The target is a GPP34 family phosphoprotein from Rhodococcus rhodnii, possibly a single domain of it.

Target sequence: MAATPTLAEDLLLLLFDPRSGTIAGEGTLFYTLGGAILAELARSGKVTVEGRRVATADTTPPADPFLAEQWERIGARPRSVQTVIAEVGPRLRAPVLDRLVERGDIRLTAISRG

Starting binder, a 69-residue minibinder: MKIELTEESKKRKKEREERVVELFKIALELEMKPVVDILYDLLKKAGLSEGAKEALRELREKFERRKKE

Computed backbone of the complex, before any changes:
Amino acid sequence: MAATPTLAEDLLLLLFDPRSGTIAGEGTLFYTLGGAILAELARSGKVTVEGRRVATADTTPPADPFLAEQWERIGARPRSVQTVIAEVGPRLRAPVLDRLVERGDIRLTAISRG
Amino acid sequence: MKIELTEESKKRKKEREERVVELFKIALELEMKPVVDILYDLLKKAGLSEGAKEALRELREKFERRKKE
Repeated sequence: MAATPTLAEDLLLLLFDPRSGTIAGEGTLFYTLGGAILAELARSGKVTVEGRRVATADTTPPADPFLAEQWERIGARPRSVQTVIAEVGPRLRAPVLDRLVERGDIRLTAISRG
Repeated sequence: MKIELTEESKKRKKEREERVVELFKIALELEMKPVVDILYDLLKKAGLSEGAKEALRELREKFERRKKE
């Protein structure tokens, strides 16, 4: 049985336009993917989000290495949601796409060598 | 870079929509308003089913009513 995708993976797939091959809202993607990471960690009890502050809830990281990396970047010291997303979000697009390729949900085709 | 959904991925669209609606609900529950607002705008433009769009609208209205009480 395939593991359930993270919320960030599901979000990115829904924003994908198969006709153009592009992702809707590229300019704000870091924010929505960052928000998805916070939602995922909060629902699994790994962070708290209260009073617009975020902090890790326990010393036990998530089992998923991708989520564990983001959890570690968040840290135990309370910080604003905006600050945490600005730190975590900008680096999420590439690894989320990589995970979707590995899962077999998408294929990536280079358009030019560059 | 060109992105193509596989046929296997297309078969799971309904389940994916349900999980993204759940994401939106969590964002509301956590009161991450800027995330909620941006998600709502983007998801309305995505190719969601009408049922999923209605679910997003209903959740947003439910939480707005809760805050007024």

The site has two parts. The target's strand around Arg107 pairs with the binder's first strand, while a largely hydrophobic helical surface, including Leu11, Leu14 and Tyr31, receives two binder helices. Every structure and binding effect described here is computed, not measured.

Each round makes substitutions in the reference, the best design so far. Substituted residues are always the binder's, and the residues they touch are the target's.

Round 1 is E4K+P34K+L42S. Glu4 makes a backbone hydrogen bond and a salt bridge with Arg107, Pro34 touches Tyr31, and Leu42 touches Leu15. Does this variant retain less affinity than the starting design?

Result: No, it is predicted to hold more, and it becomes the reference. Lys4 loses the salt bridge but keeps the backbone bond, and Lys34 and Ser42 keep their predecessors' partners. Elsewhere, binder Lys13 reaches Leu14 and binder Ala46 reaches Leu15. No single substitution can be credited, but the salt bridge appears dispensable.

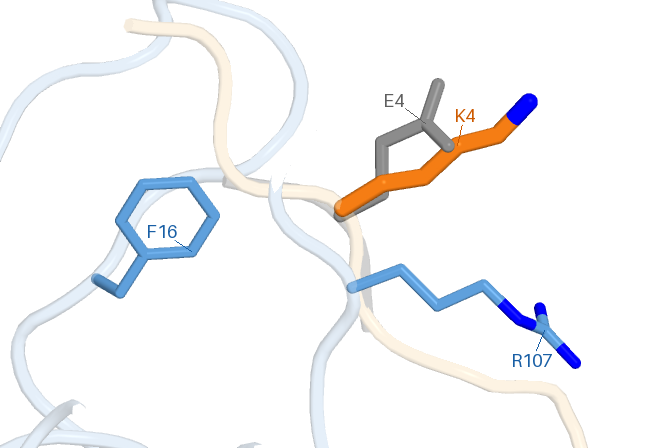
E4K beside Phe16 and Arg107, with the old side chain gray, the new one orange and target residues blue. The close-ups each come from a single predicted structure, whose polar contacts are dashed; a bond that most other predictions lack is treated as absent in the text.

Round 2 is G47Y, at a loop glycine with no lasting target contact. Is it harmful or helpful to the complex?

Result: Neither; it is predicted to be roughly neutral, so the reference stands. Tyr47 reaches Asp17, while binder Lys13 leaves Leu14. An added contact need not be a gain.

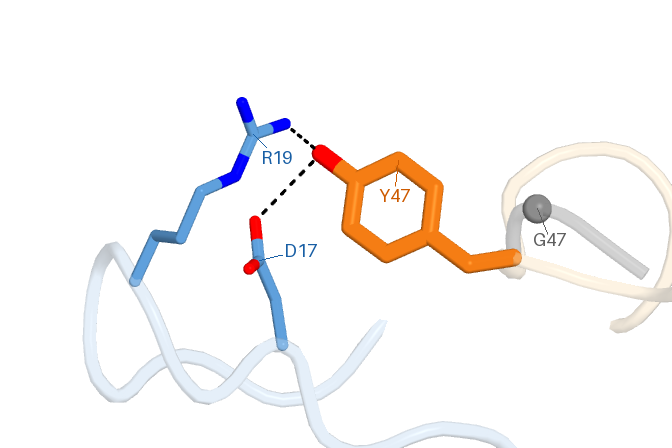
G47Y with target Asp17 and Arg19.

Round 3 is I3L+K4A+R19Q. Ile3 lies against Phe16, Ile106 and Leu108, Lys4 bonds to the Arg107 backbone, and Arg19 forms a salt bridge with Asp10. Would this variant hurt the binder's grip?

Result: No, predicted binding holds steady, and the reference stays. Leu3 adds Leu97, and Gln19 touches Asp10 without the bridge. Ala4 keeps the strand pairing, as one would expect of a bond made by the main chain.

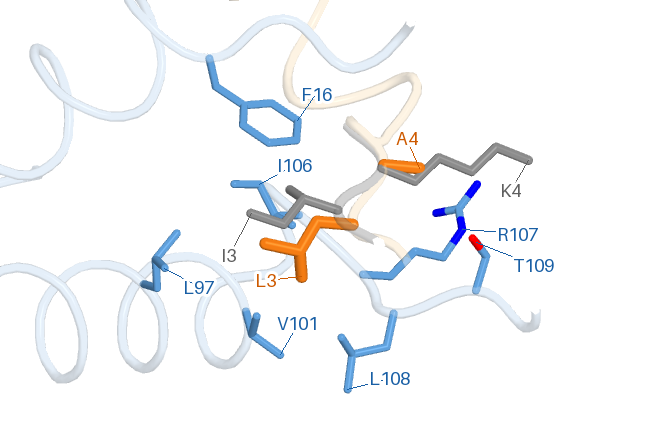
I3L+K4A with target Phe16, Leu97 and the strand from Ile106 to Thr109.

Round 4 is V20H. Val20, on the first helix, nestles against Asp10, Leu11 and Leu14. Does the variant retain less affinity than the reference?

Result: Yes, far less by prediction, and it is dropped. His20 keeps those neighbors and even hydrogen-bonds to the backbone of Asp10 and Leu11. Those bonds probably cannot repay the cost of forcing a bulky, polar ring among the leucines.

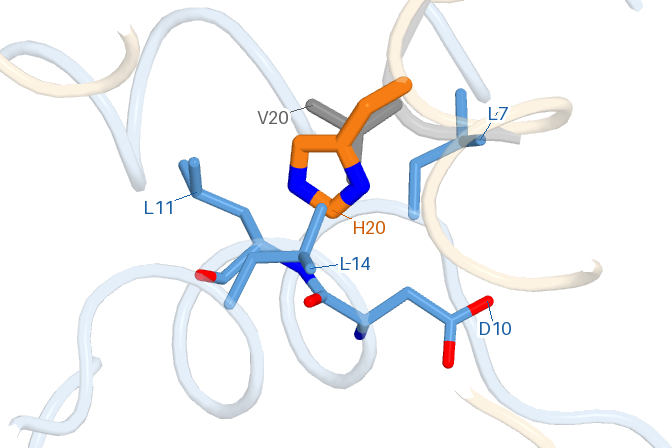
V20H with target Leu7, Asp10, Leu11 and Leu14.

Round 5 is V20I, replacing the same valine beside Asp10, Leu11 and Leu14. Is this harmful or helpful?

Result: Neither in the model, so Val20 stays. Ile20 touches the same residues. The spot seems to accept an extra carbon when the side chain remains aliphatic.

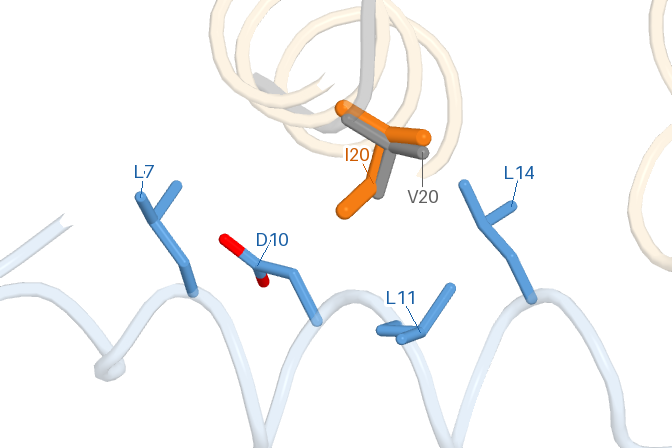
V20I with target Leu7, Asp10, Leu11 and Leu14.

Round 6 is S42V, where serine on the second helix touches Leu15. Would it loosen the grip?

Result: No, computed binding is about unchanged, and Ser42 remains. Valine also touches Leu15, which suggests that hydrophobicity here adds little.

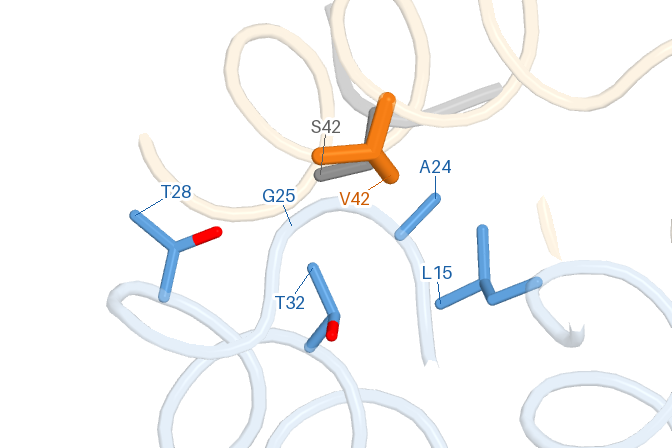
S42V with target Leu15, Ala24, Thr28 and Thr32.

Round 7 is R16Y+L39F+A46F. Arg16 lies along Asp10, Leu13 and Leu14, Leu39 meets Leu11 and Thr32, and Ala46 meets Leu15. Does this variant retain less affinity?

Result: Yes, it is predicted to retain less and is set aside. Tyr16 keeps the same partners, Phe39 adds Gly35 and Ala36, and Phe46 trades Leu15 for Asp17 and Ala24. Binder Ile38 and Ser42 lose contacts, so the rings may displace the second helix, though none can be blamed individually.

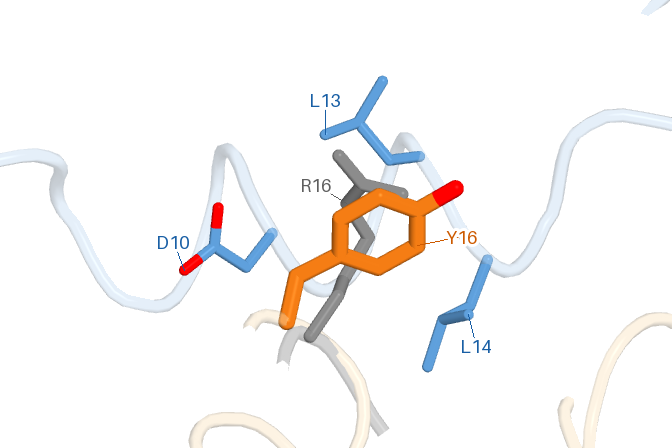
R16Y with target Asp10, Leu13 and Leu14.

Round 8 is L30P+A46I+L48F. Leu30 rests on Ala42 and Val49, Ala46 on Leu15, and Leu48 on Leu14. Is the combination harmful or helpful?

Result: Very harmful in the prediction, and the reference is kept. Ile46 adds Asp17 and Ala24, and Phe48 stays with Leu14, but Pro30 loses hold of the target. Nearby binder residues Leu23, Ile26 and Met32 each lose a contact too. Proline lacks the amide hydrogen a helix needs, making it a plausible culprit, though it is not tested alone.

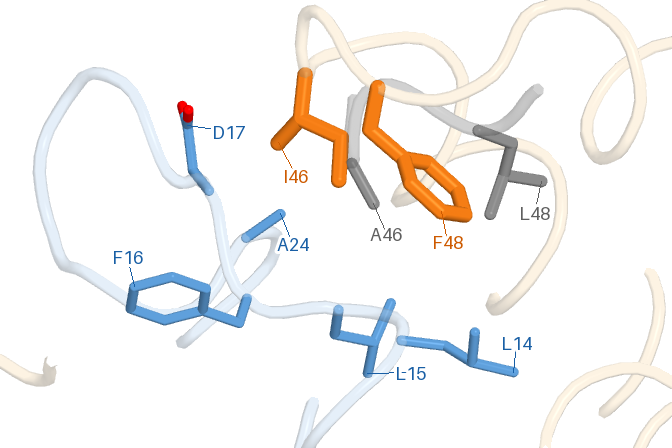
A46I+L48F with target Leu14, Leu15, Asp17 and Ala24, the old binder overlaid on the new pose.

Round 9 is L5V+M32L+V35T. Leu5 touches Phe16, Met32 spans Leu38, Val49 and Val81, and Val35 meets Tyr31 and Gly35. Would this variant hurt the grip?

Result: No, binding is expected to hold, and the reference is unchanged. Val5 keeps Phe16, Leu32 keeps only Val81, and Thr35 just grazes the target. A new hydrogen bond from binder Ser9 to Asp105 and a salt bridge from binder Arg16 to Asp10 may offset the thinner packing.

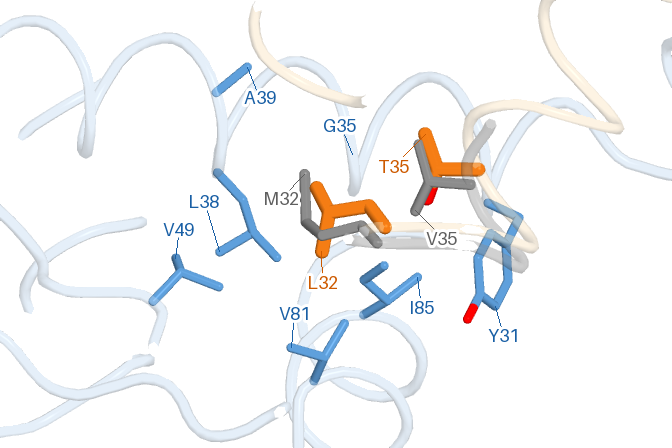
M32L+V35T with target Tyr31, Gly35, Leu38, Val49 and Val81.

Round 10 is K34R, where lysine leans on Tyr31. Does the variant retain less affinity?

Result: No, it retains about the same predicted affinity, so Lys34 stays. Arginine also leans on Tyr31, probably because either long, positive side chain can lie along an aromatic ring.

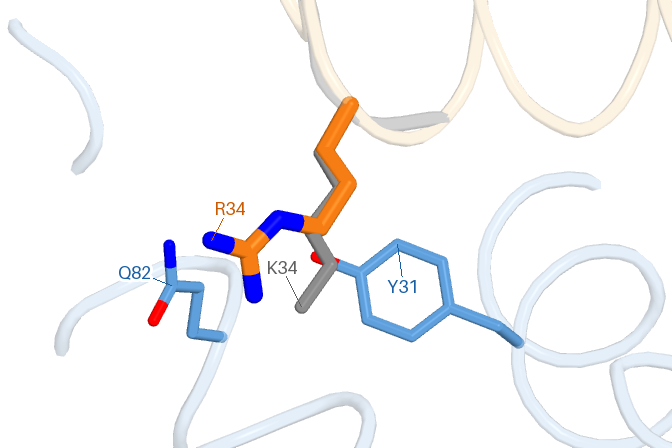
K34R with target Tyr31 and Gln82.

Round 11 is I3W+K13W+E17I. Ile3 contacts Phe16, Ile106 and Leu108, while Lys13 and Glu17 both touch Leu14. Is this harmful or helpful?

Result: Harmful, the model predicts, and it is not kept. Trp3 adds Leu97, Val101 and Arg107, Trp13 adds Leu13, and Ile17 stays on Leu14. Yet binder Arg16 loses Leu14 and binder Ser42 loses Leu15. The added bulk may disturb the fit, but the responsible substitution is unknown.

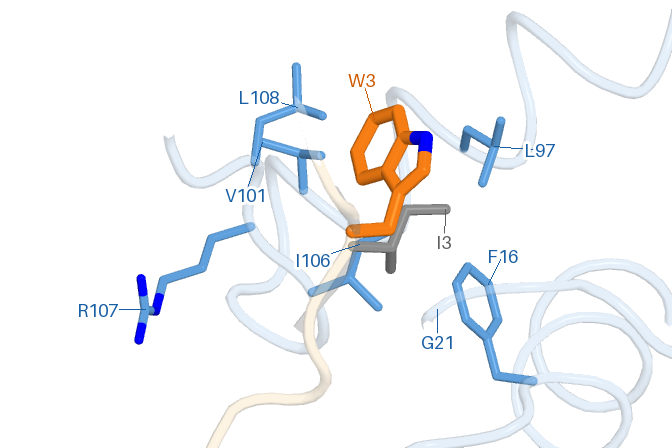
I3W with target Phe16, Leu97, Val101, Ile106 and Leu108.

Round 12 is M1N+S9A+R16I. Met1 touches Leu108, Ser9 touches Asp105, and Arg16 covers Asp10, Leu13 and Leu14. Would these substitutions weaken the grip?

Result: No, modelled binding stays level, and the reference stands. Asn1 moves to Thr109, Ala9 adds Leu13, and Ile16 keeps all of arginine's partners. Position 16 may therefore contribute more through its carbon chain than its charge.

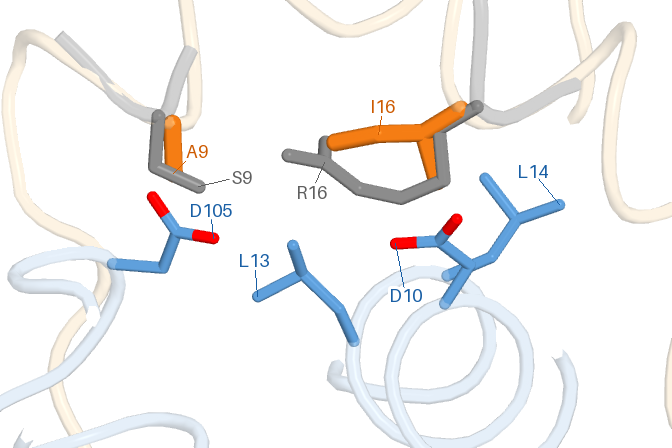
S9A+R16I with target Asp10, Leu13, Leu14 and Asp105.

Round 13 is M1S, at the terminal methionine that rests on Leu108. Does the variant retain less affinity?

Result: No, it is predicted to hold more and becomes the reference. Ser1 only brushes Leu108, Thr109 and Ala110. The gain belongs to this substitution, but the contacts do not explain it.

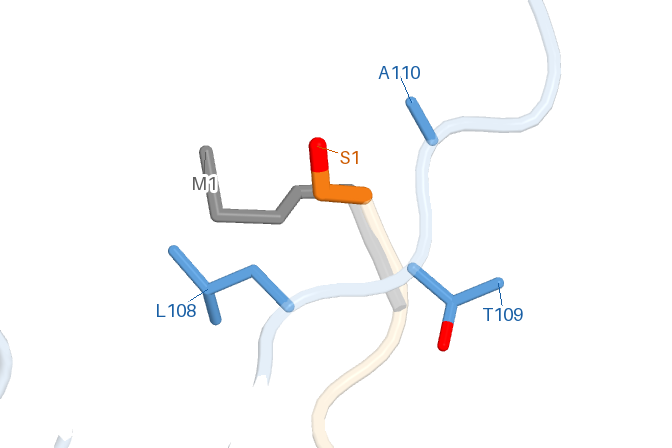
M1S with target Leu108, Thr109 and Ala110.

Round 14 is K2N+K11R+K68A. Lys2 bonds to Thr109 backbone to backbone, while Lys11 and Lys68 have no persistent target contact. Is the set harmful or helpful?

Result: Neither, as computed, and the reference stays. Asn2 keeps the bond and also rests against Thr109. Arg11 and Ala68 remain out of contact, which probably limits their influence.

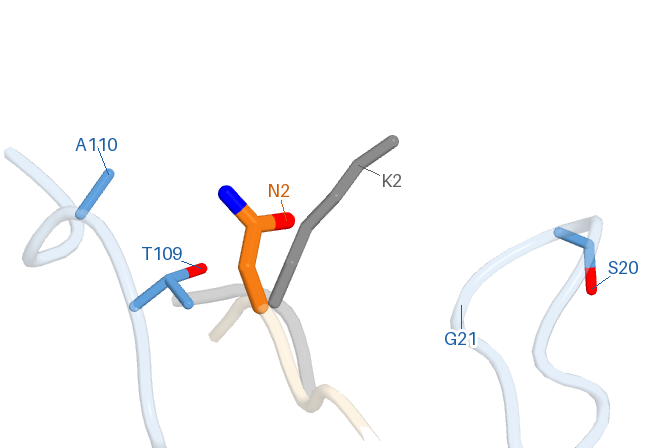
K2N with target Ser20, Gly21, Thr109 and Ala110.

Round 15 is L5Q+K13D+V20L. Leu5 touches Leu13 and Phe16, Lys13 touches Leu14, and Val20 meets Asp10, Leu11 and Leu14. Would this variant hurt the grip?

Result: No, predicted binding holds steady, and the reference is retained. Gln5 keeps only Leu13, Asp13 loses contact, and Leu20 keeps both leucines, again fitting an aliphatic preference. New polar bonds from binder Ser9 and Arg16 to Asp105 may compensate for the losses.

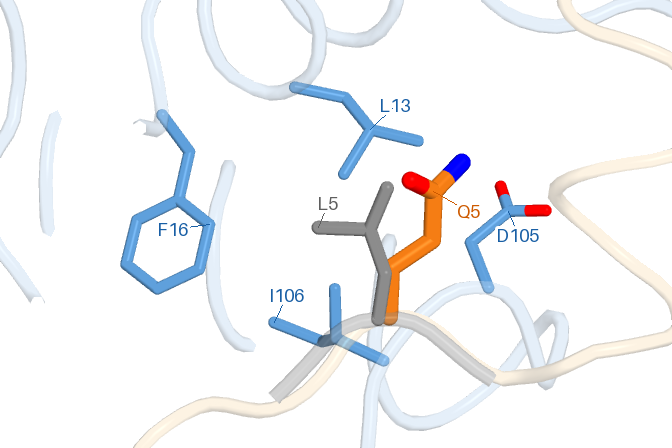
L5Q with target Leu13, Phe16, Asp105 and Ile106.

Round 16 is K2N alone, at the lysine paired with Thr109. Does the variant retain less affinity?

Result: No, it is expected to retain the same, so Lys2 stays. The backbone bond survives, suggesting that the pairing matters more than the side chain.

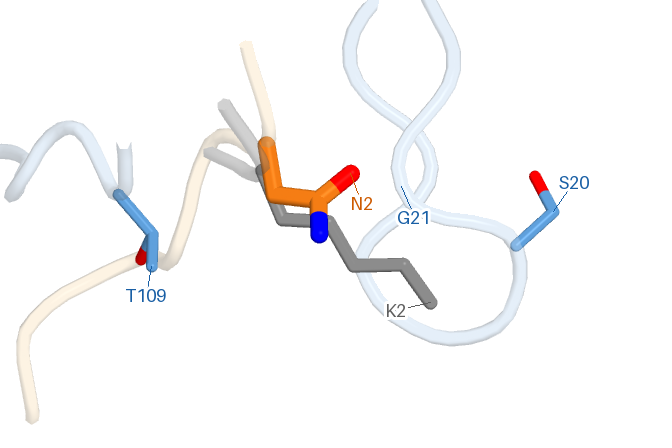
K2N with target Ser20, Gly21 and Thr109.

Round 17 is I38N, where isoleucine lies against Thr28, Tyr31 and Thr32. Is it harmful or helpful?

Result: Roughly neutral by prediction, and Ile38 remains. Asn38 only skims those residues, while binder Leu43 gains Leu15. This fairly polar patch may not demand a hydrophobic partner.

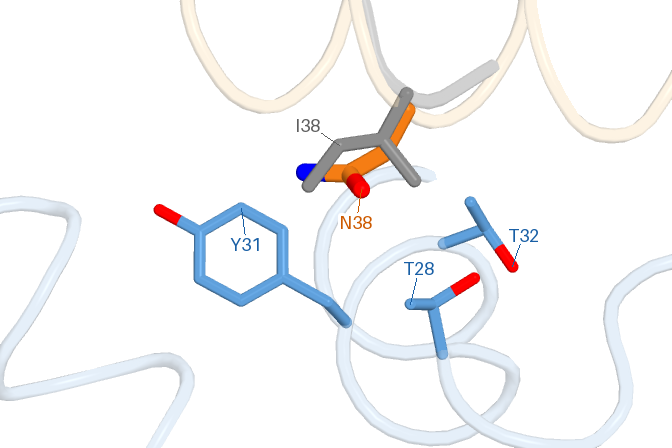
I38N with target Thr28, Tyr31 and Thr32.

The best design overall comes from round 13 and carries M1S+E4K+P34K+L42S. It is predicted to bind better than the start, with a confidently modelled interface.

Final sequence: SKIKLTEESKKRKKEREERVVELFKIALELEMKKVVDILYDSLKKAGLSEGAKEALRELREKFERRKKE

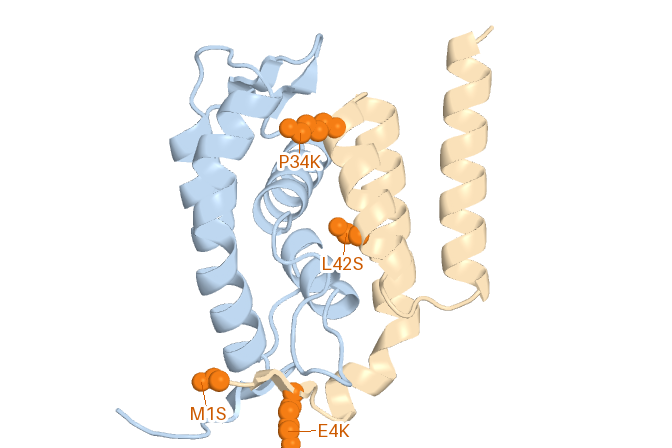
The final complex, with the target pale blue, the binder pale orange and side chains that differ from the start as orange spheres.

So what does this target want? The predictions favor keeping the backbone pairing of binder positions 2, 4 and 6 with target Thr109, Arg107 and Asp105, with latitude in the side chains at 2 and 4. They favor serine over methionine at position 1 and accept isoleucine or leucine at 3, against target Phe16.

On the helices, the clearest preference is an aliphatic side chain at binder position 20, facing target Leu11 and Leu14. Binder Leu23, Ile26, Leu30 and Leu39 extend that hydrophobic face and seem worth keeping, though none is tested alone. Lysine or arginine suits position 34 against target Tyr31, and positions 38 and 42 tolerate polar residues.

The predictions argue against histidine at 20 and, less certainly, against proline at 30 or several bulky residues added together. Extra contacts alone are no guarantee of better predicted binding.